How can an antibody grip a surface that is part oil and part charge? The target, an ABM domain-containing protein from Erythrobacteraceae, offers a site where helices bearing hydrophobic side chains lie beside strands that mix nonpolar residues with glutamates and lysines. A binder has to cover the greasy parts while compensating any polar groups that it strips of water.

Target sequence: MLIVLAEANLGEGALDAGRDAFPAMVEASRAEEGCLGYSYAVDILDASKFVIVEKWVDDAALAFHFQTPHMAKFQQALQGLDIEITELAKYQADDGSPLM

Starting antibody Fv: VH: EVQLVQSGAEVKKPGSSVKVSCKASGYDFDLSAIHWVRQAPGQGLEWIGEILPALGIIKYNQKFKDRATLTVDKSTSTAYMELSSLRSEDTAVYYCARSILRRDFGGANVWGQGTLVTVSS VL: DIQMTQSPSSVSASVGDRVTITCKASQSIGIDLAWYQQKPGKSPKLLIYKGGNLYSGVPSRFSDSGSGTDFTLTISSLQPEDFATYFCQQYYNGRMTFGGGTKVEIK

Predicted structure:
């Protein structure tokens, strides 16, 4: 299993400008066969900060995600937005264990 | 074994264009940023722009905004920088460089070998 | 744009000397500064990033200090392989701006 963790800084008005594109990308990504989770969130202490959590079955699923039509559409939508990616990393993970 | 390998030196006439390639290996191409930086003979380093392959986000130095074009080919893990309307002052070594997008890191940790572009009549 | 002013432009030094190089940002950049070493005909090499973090394989004789607008690179005991040009670079605003460079030459 892969976990992708990302963070972004949103410029003023970027959240509102992306109000259609962000939900569309999340919904389409969650529908991918290899997607185990896909979420965008705003940091509760910093409304300009996006936190992004993704879970993928394997590297092939993540590679497919980058080639989807909804990714291409999202990339077009991002060109008009004041957004800066400040963290983007992939982690190999097992299925996890219960706490304690 | 992380590497950036650039295309060879080029000689160009004023007014033409050049397209320099940068082939990446040894890491996940989509999860890092690629910067383009140039260095004129005997001069310092000048940032041209950055591309993030994962999202297609591009930033340009305002100086180059109208003449530079950054693209990627994800299938070959290759980044490209095209500079149009070349002038003699564009004679420089052009570098691609990789940066990791992490809060606890910064700077460009891997550099290509450089591509000399000479603009002369 | 954030301007980086680096000084001195050159330093003449001997093996074993302590060398300091300064870099000043036109506005606060926190600790989002990197230092590079460049030898003639070679690509820059990352030395230090983000407030004193040595990049992998960089000798401990290299260090930096500073935050905000004023930064210093120190080579505590200069070695023959340290004769090179050094650049500072900010990455605070997702853009790269480099200092003019400091050439460290043999005395």
């Amino acid at each position: 299993m892969l976990i992708v963790l990302a963070e972004a800084n949103l410029g003023e008005g970027a959240l509102d400008a992306g109000r259609d594109a962000f939900p569309a990308m999340v919904e389409a990504s969650r529908a991918e066969e290899g997607c185990l989770g896909y979420s965008y969130a705003v940091d509760i202490l910093d409304a300009s900060k996006f936190v992004i959590v993704e879970k993928w079955v394997d590297d092939a699923a993540l590679a497919f995600h980058f080639q989807t039509p909804h990714m291409a559409k999202f990339q077009q939508a991002l060109q008009g937005l004041d957004i800066e990616i400040t963290e983007l990393a992939k982690y190999q993970a097992d299925d996890g264990s219960p706490l304690m | 074994e992380v590497q950036l390998v650039q295309s060879g030196a080029e000689v160009k006439k004023p007014g033409s264009s050049v397209k320099v390639s940068c082939k990446a290996s040894g890491y996940d191409f989509d999860l890092s940023a690629i910067h383009w930086v140039r260095q004129a003979p005997g001069q310092g380093l000048e940032w041209i722009g950055e591309i993030l392959p994962a999202l297609g986000i591009i930033k340009y130095n305002q100086k180059f905004k109208d003449r530079a074009t950054l693209t990627v080919d994800k299938s070959t893990s290759t980044a490209y920088m095209e500079l149009s309307s070349l002038r003699s002052e564009d004679t420089a070594v052009y570098y691609c460089a990789r940066s990791i997008l992490r809060r606890d890191f910064g700077g460009a940790n891997v550099w290509g070998q450089g591509t000399l572009v000479t603009v002369s009549s | 744009d954030i301007q980086m002013t680096q000084s001195p432009s050159s330093v003449s030094a001997s093996v074993g000397d302590r060398v300091t190089i300064t870099c000043k940002a036109s506005q606060s950049i926190g600790i989002d500064l990197a230092w590079y070493q460049q030898k003639p005909g070679k690509s820059p090499k990352l030395l230090i990033y983000k407030g004193g973090n040595l990049y992998s394989g960089v000798p401990s004789r290299f260090s930096d200090s500073g935050s905000g607008t004023d930064f210093t690179l120190t080579i505590s005991s200069l070695q023959p392989e340290d004769f090179a040009t050094y650049f500072c670079q900010q990455y605070y605003n997702g853009r790269m701006t480099f200092g003019g460079g400091t050439k460290v030459e043999i005395k």

All structures and binding effects here come from a model's assessment of predicted interfaces, not from measurement. Numbering is sequential along each chain. Binder residues are labelled VH or VL, and unlabelled residues belong to the target. Each candidate is built on and compared with the current lead, initially the starting design, and its mutations are carried forward only if it takes the lead.

What happens with VH D28E and VH D104K? VH Asp28 forms a salt bridge with the target's Lys90, while VH Asp104 has no steady partner.

Prediction: The candidate scores below the current lead. VH Glu28 keeps the bridge and packs against Lys90 but also comes near Asp59, so the longer acid may introduce repulsion. VH Lys104 makes no lasting contact, though its reversed charge could contribute.

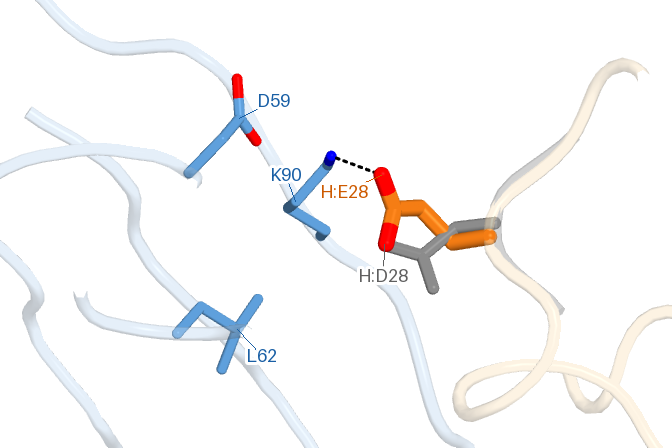
VH D28E is shown with the old side chain in gray, the new one in orange, and target Asp59, Leu62 and Lys90 in blue. Only one of the repeated predictions is pictured each time, with dashes for its possible hydrogen bonds; the text goes by what most predictions agree on, which may be fewer bonds.

How do VH D30F and VH K59E fare together? VH Asp30 rests against Phe66, and VH Lys59 pairs with Glu84.

Prediction: The pair is predicted to be harmless, with no clear gain. VH Phe30 still meets Phe66, VH Glu59 lets go of the target, and VH Lys74 gains a hydrogen bond to Gln75. Either the lost bridge matters little or the other changes offset it.

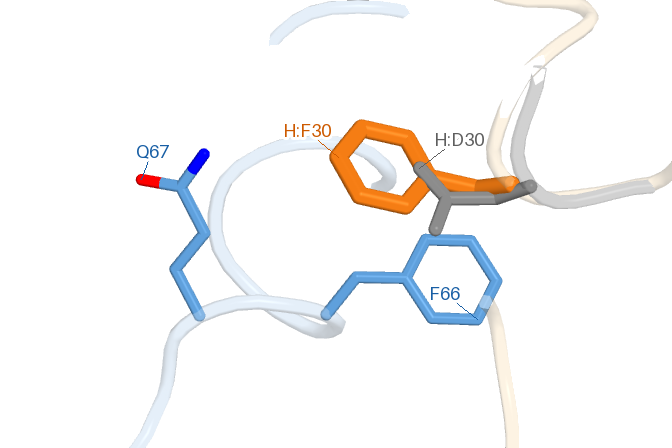
VH D30F is shown with target Phe66 and Gln67.

What follows from VH R102V with VL N93R? VH Arg102 only grazes Thr86, Glu87 and Tyr91, as VL Asn93 does Glu84.

Prediction: Predicted affinity decreases. VH Val102 brushes Leu88, Ala89 and Tyr91, and VL Arg93 stays at the fringe of Glu84 without forming a salt bridge. Such faint contacts do not explain the loss.

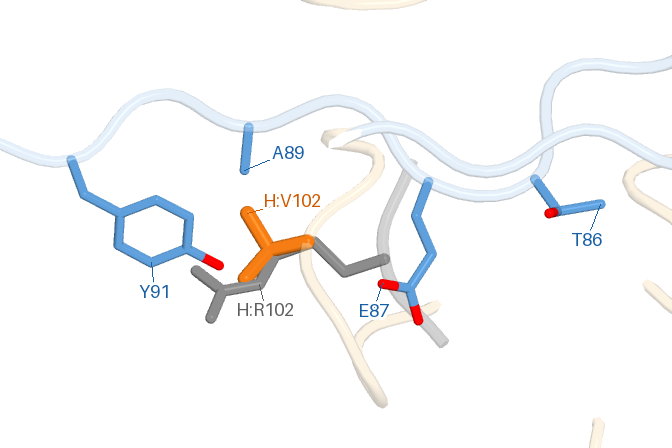
VH R102V appears beside target Thr86, Glu87, Ala89 and Tyr91.

What if VH L55I is paired with VH K59G? VH Leu55, in CDR-H2, nestles against Phe74, Leu78 and Ile85, and VH Lys59 bridges to Glu84.

Prediction: The candidate is far less likely to bind, by the model. It cannot be placed reliably on the target, so there are no contacts to read. Reshaping a hydrophobic contact while adding a flexible glycine may unsettle the loop.

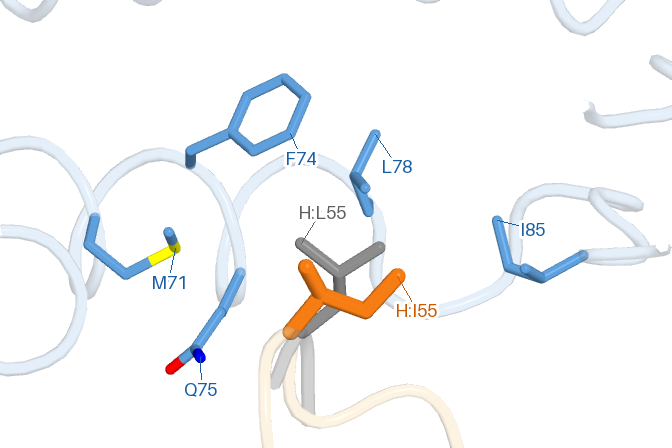
VH L55I is drawn with target Met71, Phe74, Gln75, Leu78 and Ile85.

And if VH L55I comes with VH D28S? This alters the same hydrophobic contact along with the partner of Lys90.

Prediction: There is a plain predicted loss. VH Ile55 keeps Ile85 but loses Phe74 and Leu78, and VH Ser28 offers Lys90 a hydrogen bond in place of a salt bridge. Isoleucine branches nearer the backbone and seems to fit less well, though either mutation could be responsible.

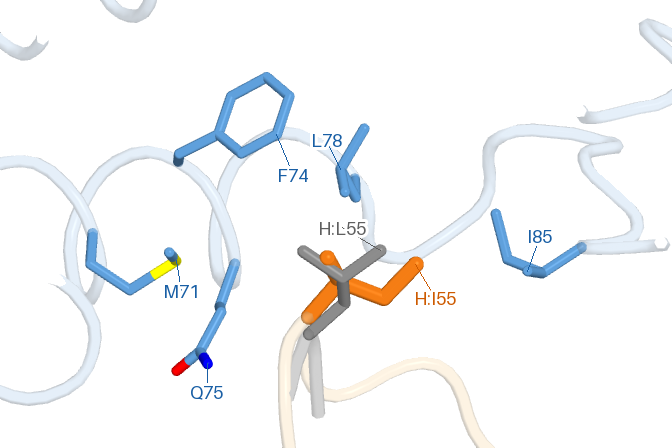
VH L55I appears among target Met71, Phe74, Gln75, Leu78 and Ile85.

What do VH D30E and VH I57W do? VH Asp30 touches Phe66, and VH Ile57 lies against Leu78 and Ile85.

Prediction: Together they are predicted to be harmful. VH Glu30 stays on Phe66, and VH Trp57 adds Ile83 to the old contacts, but VH Leu55 loses Leu78. The bulky ring may make its room at a neighbour's expense.

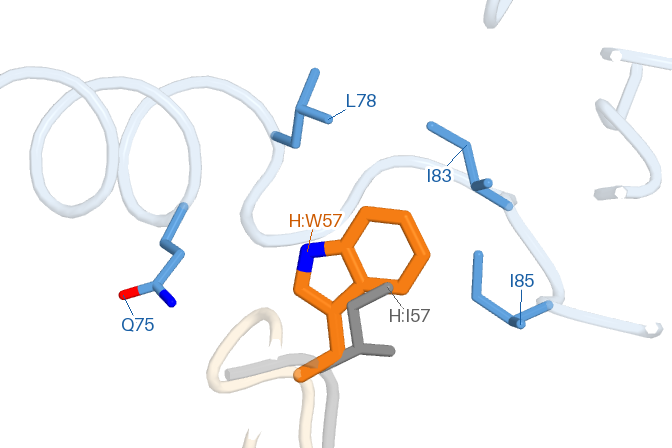
VH I57W is shown with target Gln75, Leu78, Ile83 and Ile85.

How does the site respond to VH A54T and VH L55R? VH Ala54 touches Phe66 and hydrogen-bonds through its backbone to Gln75, while VH Leu55 meets Phe74, Leu78 and Ile85.

Prediction: Predicted affinity decreases sharply, and no trustworthy complex emerges. Burying arginine's charge among hydrocarbons is a likely cause, although the branched threonine may also crowd the loop.

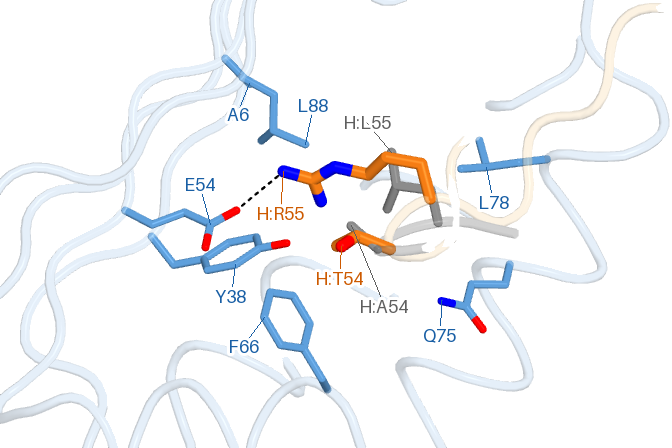
VH L55R and VH A54T are drawn with target residues including Phe66, Gln75, Leu78 and Leu88.

What about VH D30L with VH L101V? VH Asp30 contacts Phe66. VH Leu101, in CDR-H3, lies on Glu87 and Leu88 and shares a backbone-to-backbone hydrogen bond with Leu88.

Prediction: This candidate scores above the current lead and replaces it. VH Val101 keeps those contacts and adds Ile85 and Thr86, while VH Leu30 gives Phe66 a nonpolar neighbour. Valine's preference for strand geometry and leucine's match to the ring may both help, but their shares cannot be separated.

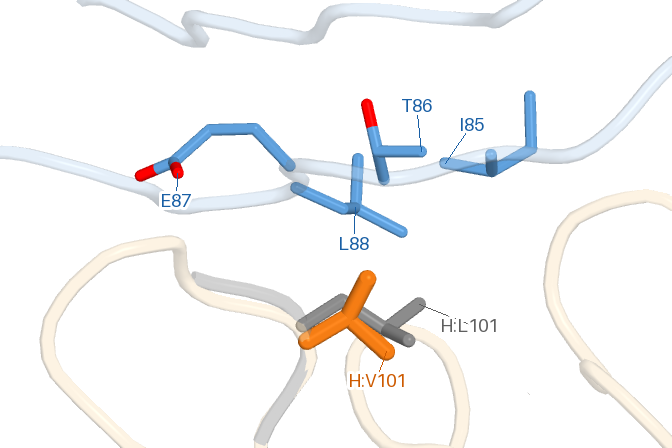
VH L101V appears alongside target Ile85, Thr86, Glu87 and Leu88.

What comes of VH L55T and VH V101D? VH Leu55 contacts Phe74, Leu78 and Ile85, and VH Val101 runs along Ile85 to Leu88.

Prediction: The predicted loss is large, and the model finds no convincing docking arrangement. Threonine is probably too small and polar for the hydrophobic patch, and aspartate would put negative charge near Glu87.

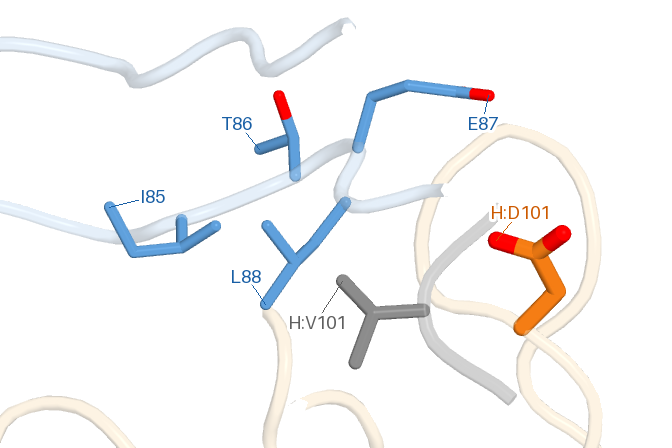
VH V101D is laid onto the earlier design's pose, with target Ile85, Thr86, Glu87 and Leu88.

What is the effect of VH A33R and VL Y91R? Neither original residue, in CDR-H1 and CDR-L3 respectively, keeps steady contact with the target.

Prediction: The candidate is far more likely to bind, by the model, and becomes the current lead. Both arginines form salt bridges with Glu84, and VH Arg33 hydrogen-bonds to the backbone of Ile85. VH Arg103 also gains a bridge to Glu87 and a backbone bond with Thr86. The long cations seem to secure this acidic strand.

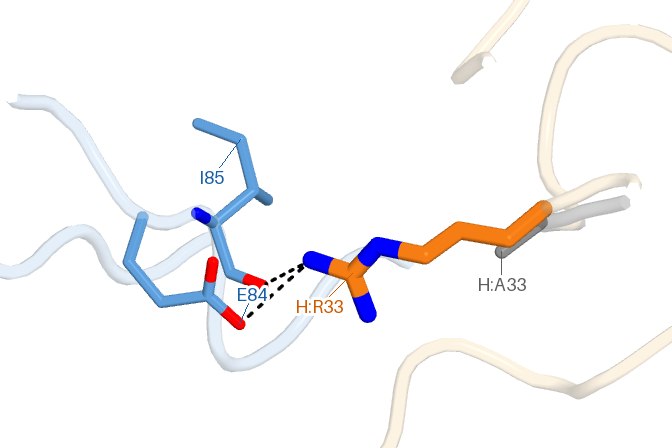
VH A33R is shown with target Glu84 and Ile85.

How do VH A54S and VH G56A compare with the current lead? VH Ala54 contacts Phe66 and Gln75, and the backbone of VH Gly56 hydrogen-bonds to Gln79.

Prediction: Predicted affinity is essentially unchanged. The old contacts survive, and VH Ala56 now leans on Gln75. The loop appears to have room for these small additions without profiting from them.

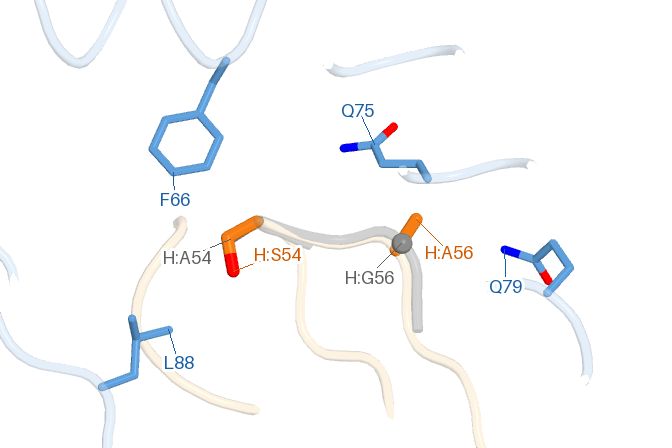
VH A54S and VH G56A appear with target Phe66, Gln75, Gln79 and Leu88.

What if VH G56L accompanies the reversion VL R91Y? VH Gly56 bonds to Gln79, and VL Arg91 pairs with Glu84.

Prediction: The candidate scores about level with the current lead. VH Leu56 trades the Gln79 bond for packing against Gln75. VL Tyr91 makes no steady contact, and VH Arg33 also loses its bridge to Glu84. The new packing may offset those bridges, or they may matter less than the remaining backbone bonds.

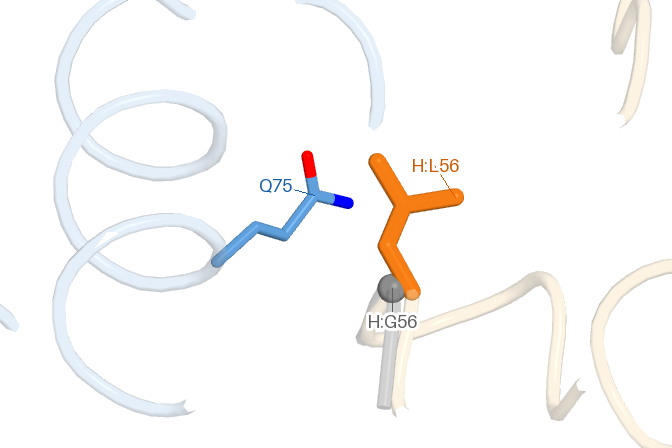
VH G56L is drawn beside target Gln75.

What results from VH G56D and VH V101Y? VH Gly56 bonds to Gln79, while VH Val101 follows the strand from Ile85 to Leu88.

Prediction: The pair is predicted to be very harmful. Both positions keep their backbone hydrogen bonds, but VH Tyr101 loses Thr86, VH Leu55 exchanges Ile85 for Met71, and VH Arg102 loses a bridge to Glu87 that it makes in the current lead. The large ring may distort the fit, though the added acid could share the blame.

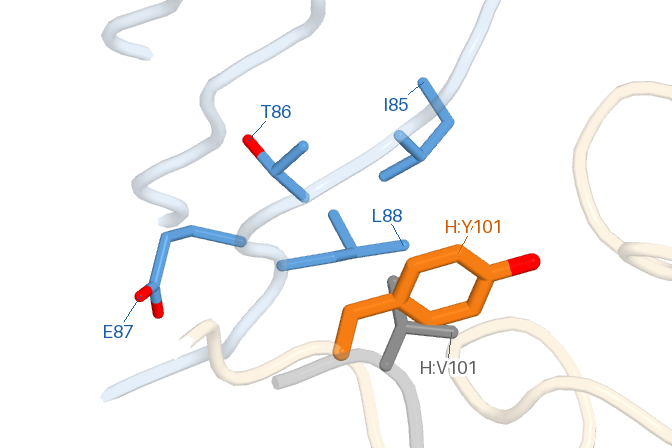
VH V101Y is shown with target Ile85, Thr86, Glu87 and Leu88.

How does isoleucine do in VH L55I and VH V101I? VH Leu55 touches Phe74, Leu78 and Ile85, and VH Val101 spans Ile85 to Leu88.

Prediction: Binding is less likely, by the model. VH Ile101 preserves valine's contacts, but VH Ile55 misses Phe74, and the bridge from VH Arg102 to Glu87 disappears. Losing Phe74 again suggests that shape matters at VH position 55, even between isomers.

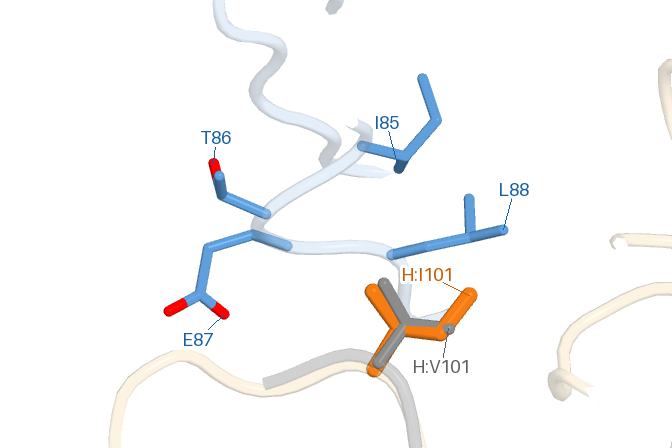
VH V101I appears beside target Ile85, Thr86, Glu87 and Leu88.

What happens when VH G56L is joined by VH N109D? VH Gly56 has its backbone bond to Gln79, and VH Asn109, in CDR-H3, has no regular target contact.

Prediction: Predicted affinity increases, making this the current lead. VH Leu56 again lies against Gln75, plausibly covering more of the helix. VH Asp109 stays off the target, so any contribution from it is presumably indirect. Neither mutation is tested alone.

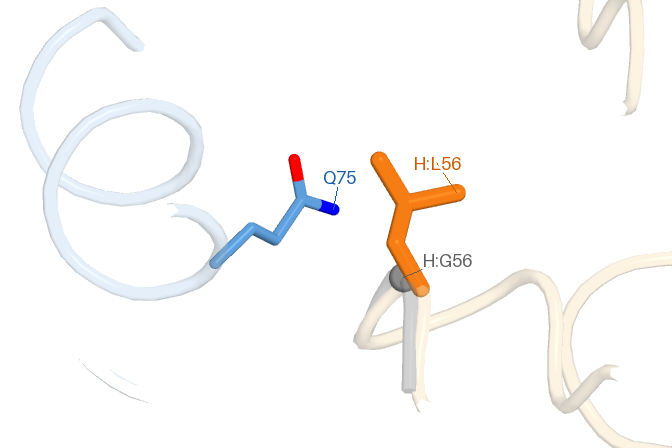
VH G56L is shown with target Gln75.

What do VH L55F and VH D104P bring? VH Leu55 sits against Phe74, Leu78 and Ile85, while VH Asp104 now just skims Glu87.

Prediction: The result is a predicted loss. VH Phe55 adds Met71 and Leu88 to leucine's partners, but VH Pro104 has no steady contact, and VH Arg103 loses its packing and salt bridge with Glu87. Proline may bend CDR-H3 unfavorably, or the ring may be too large despite its wider reach.

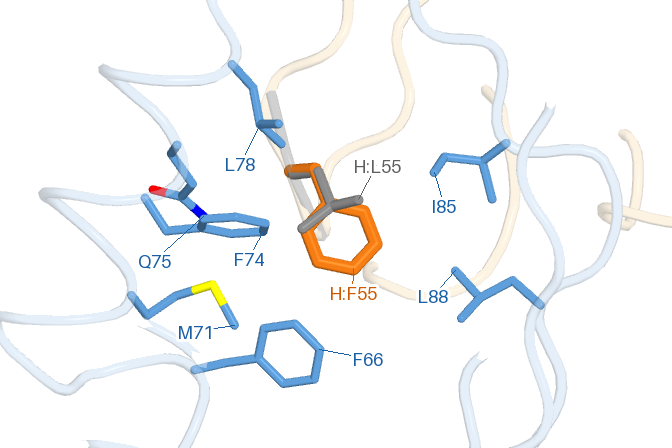
VH L55F is drawn among target residues including Met71, Phe74, Leu78, Ile85 and Leu88.

Where do VH L30M and VH R102N leave the design? VH Leu30 touches Phe66. VH Arg102 bridges to Glu87, rests on Ala89 and hydrogen-bonds to Tyr91.

Prediction: The model sees little difference, and the current lead stays. VH Met30 keeps Phe66, while VH Asn102 only brushes Thr86 and Glu87. Elsewhere, VH Lys74 gains contact with Gln67, and VH Glu50 is no longer close to the like-charged Glu84, which may balance the lost arginine contacts.

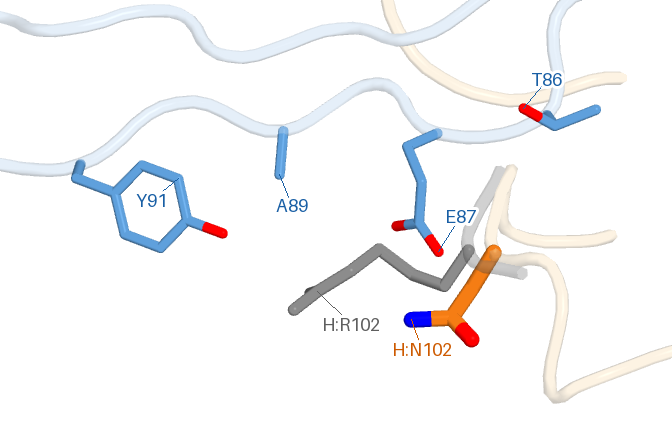
VH R102N appears with target Thr86, Glu87, Ala89 and Tyr91.

The best design of the series carries VH D30L, A33R, G56L, L101V and N109D, together with VL Y91R. It scores far above the starting design, and its interface is predicted with confidence.

Final sequences: VH: EVQLVQSGAEVKKPGSSVKVSCKASGYDFLLSRIHWVRQAPGQGLEWIGEILPALLIIKYNQKFKDRATLTVDKSTSTAYMELSSLRSEDTAVYYCARSIVRRDFGGADVWGQGTLVTVSS VL: DIQMTQSPSSVSASVGDRVTITCKASQSIGIDLAWYQQKPGKSPKLLIYKGGNLYSGVPSRFSDSGSGTDFTLTISSLQPEDFATYFCQQRYNGRMTFGGGTKVEIK

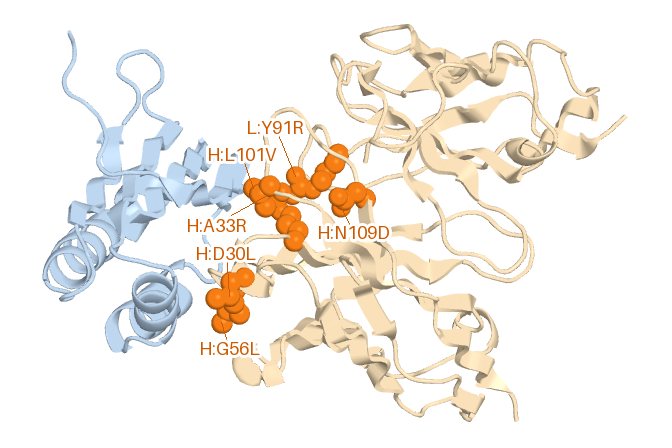
The whole final complex is shown with the target in pale blue, the binder in pale orange, and side chains that differ from the start as orange spheres.

What, then, does this target want from a binder? Over the helices, the predictions favor well-fitted nonpolar side chains: leucine at VH 55 against Phe74, Leu78 and Ile85, leucine or methionine at VH 30 against Phe66, and leucine at VH 56 against Gln75. A small residue at VH 54 and isoleucine at VH 57 go with them. VH Leu31 and VH Leu52 also cover Leu88, though neither is varied.

Along the strand, the predictions favor compact valine at VH 101, backbone hydrogen bonds, and complementary charge. Arginines at VH 33 and VL 91 face Glu84, VH Arg103 meets Glu7 and Glu87, and VH Asp28 answers Lys90. Not every salt bridge looks essential, since some candidates lacking VH Lys59, VH Arg102 or VL Arg91 hold level.

Because the mutations come in pairs, lessons about single positions remain inferences. With that caution, the predictions favor keeping charged, polar or differently shaped residues out of VH 55, acids and large rings out of VH 101, and tryptophan out of VH 57. Extra contacts seem to be worth little when they cost a neighbouring residue its own.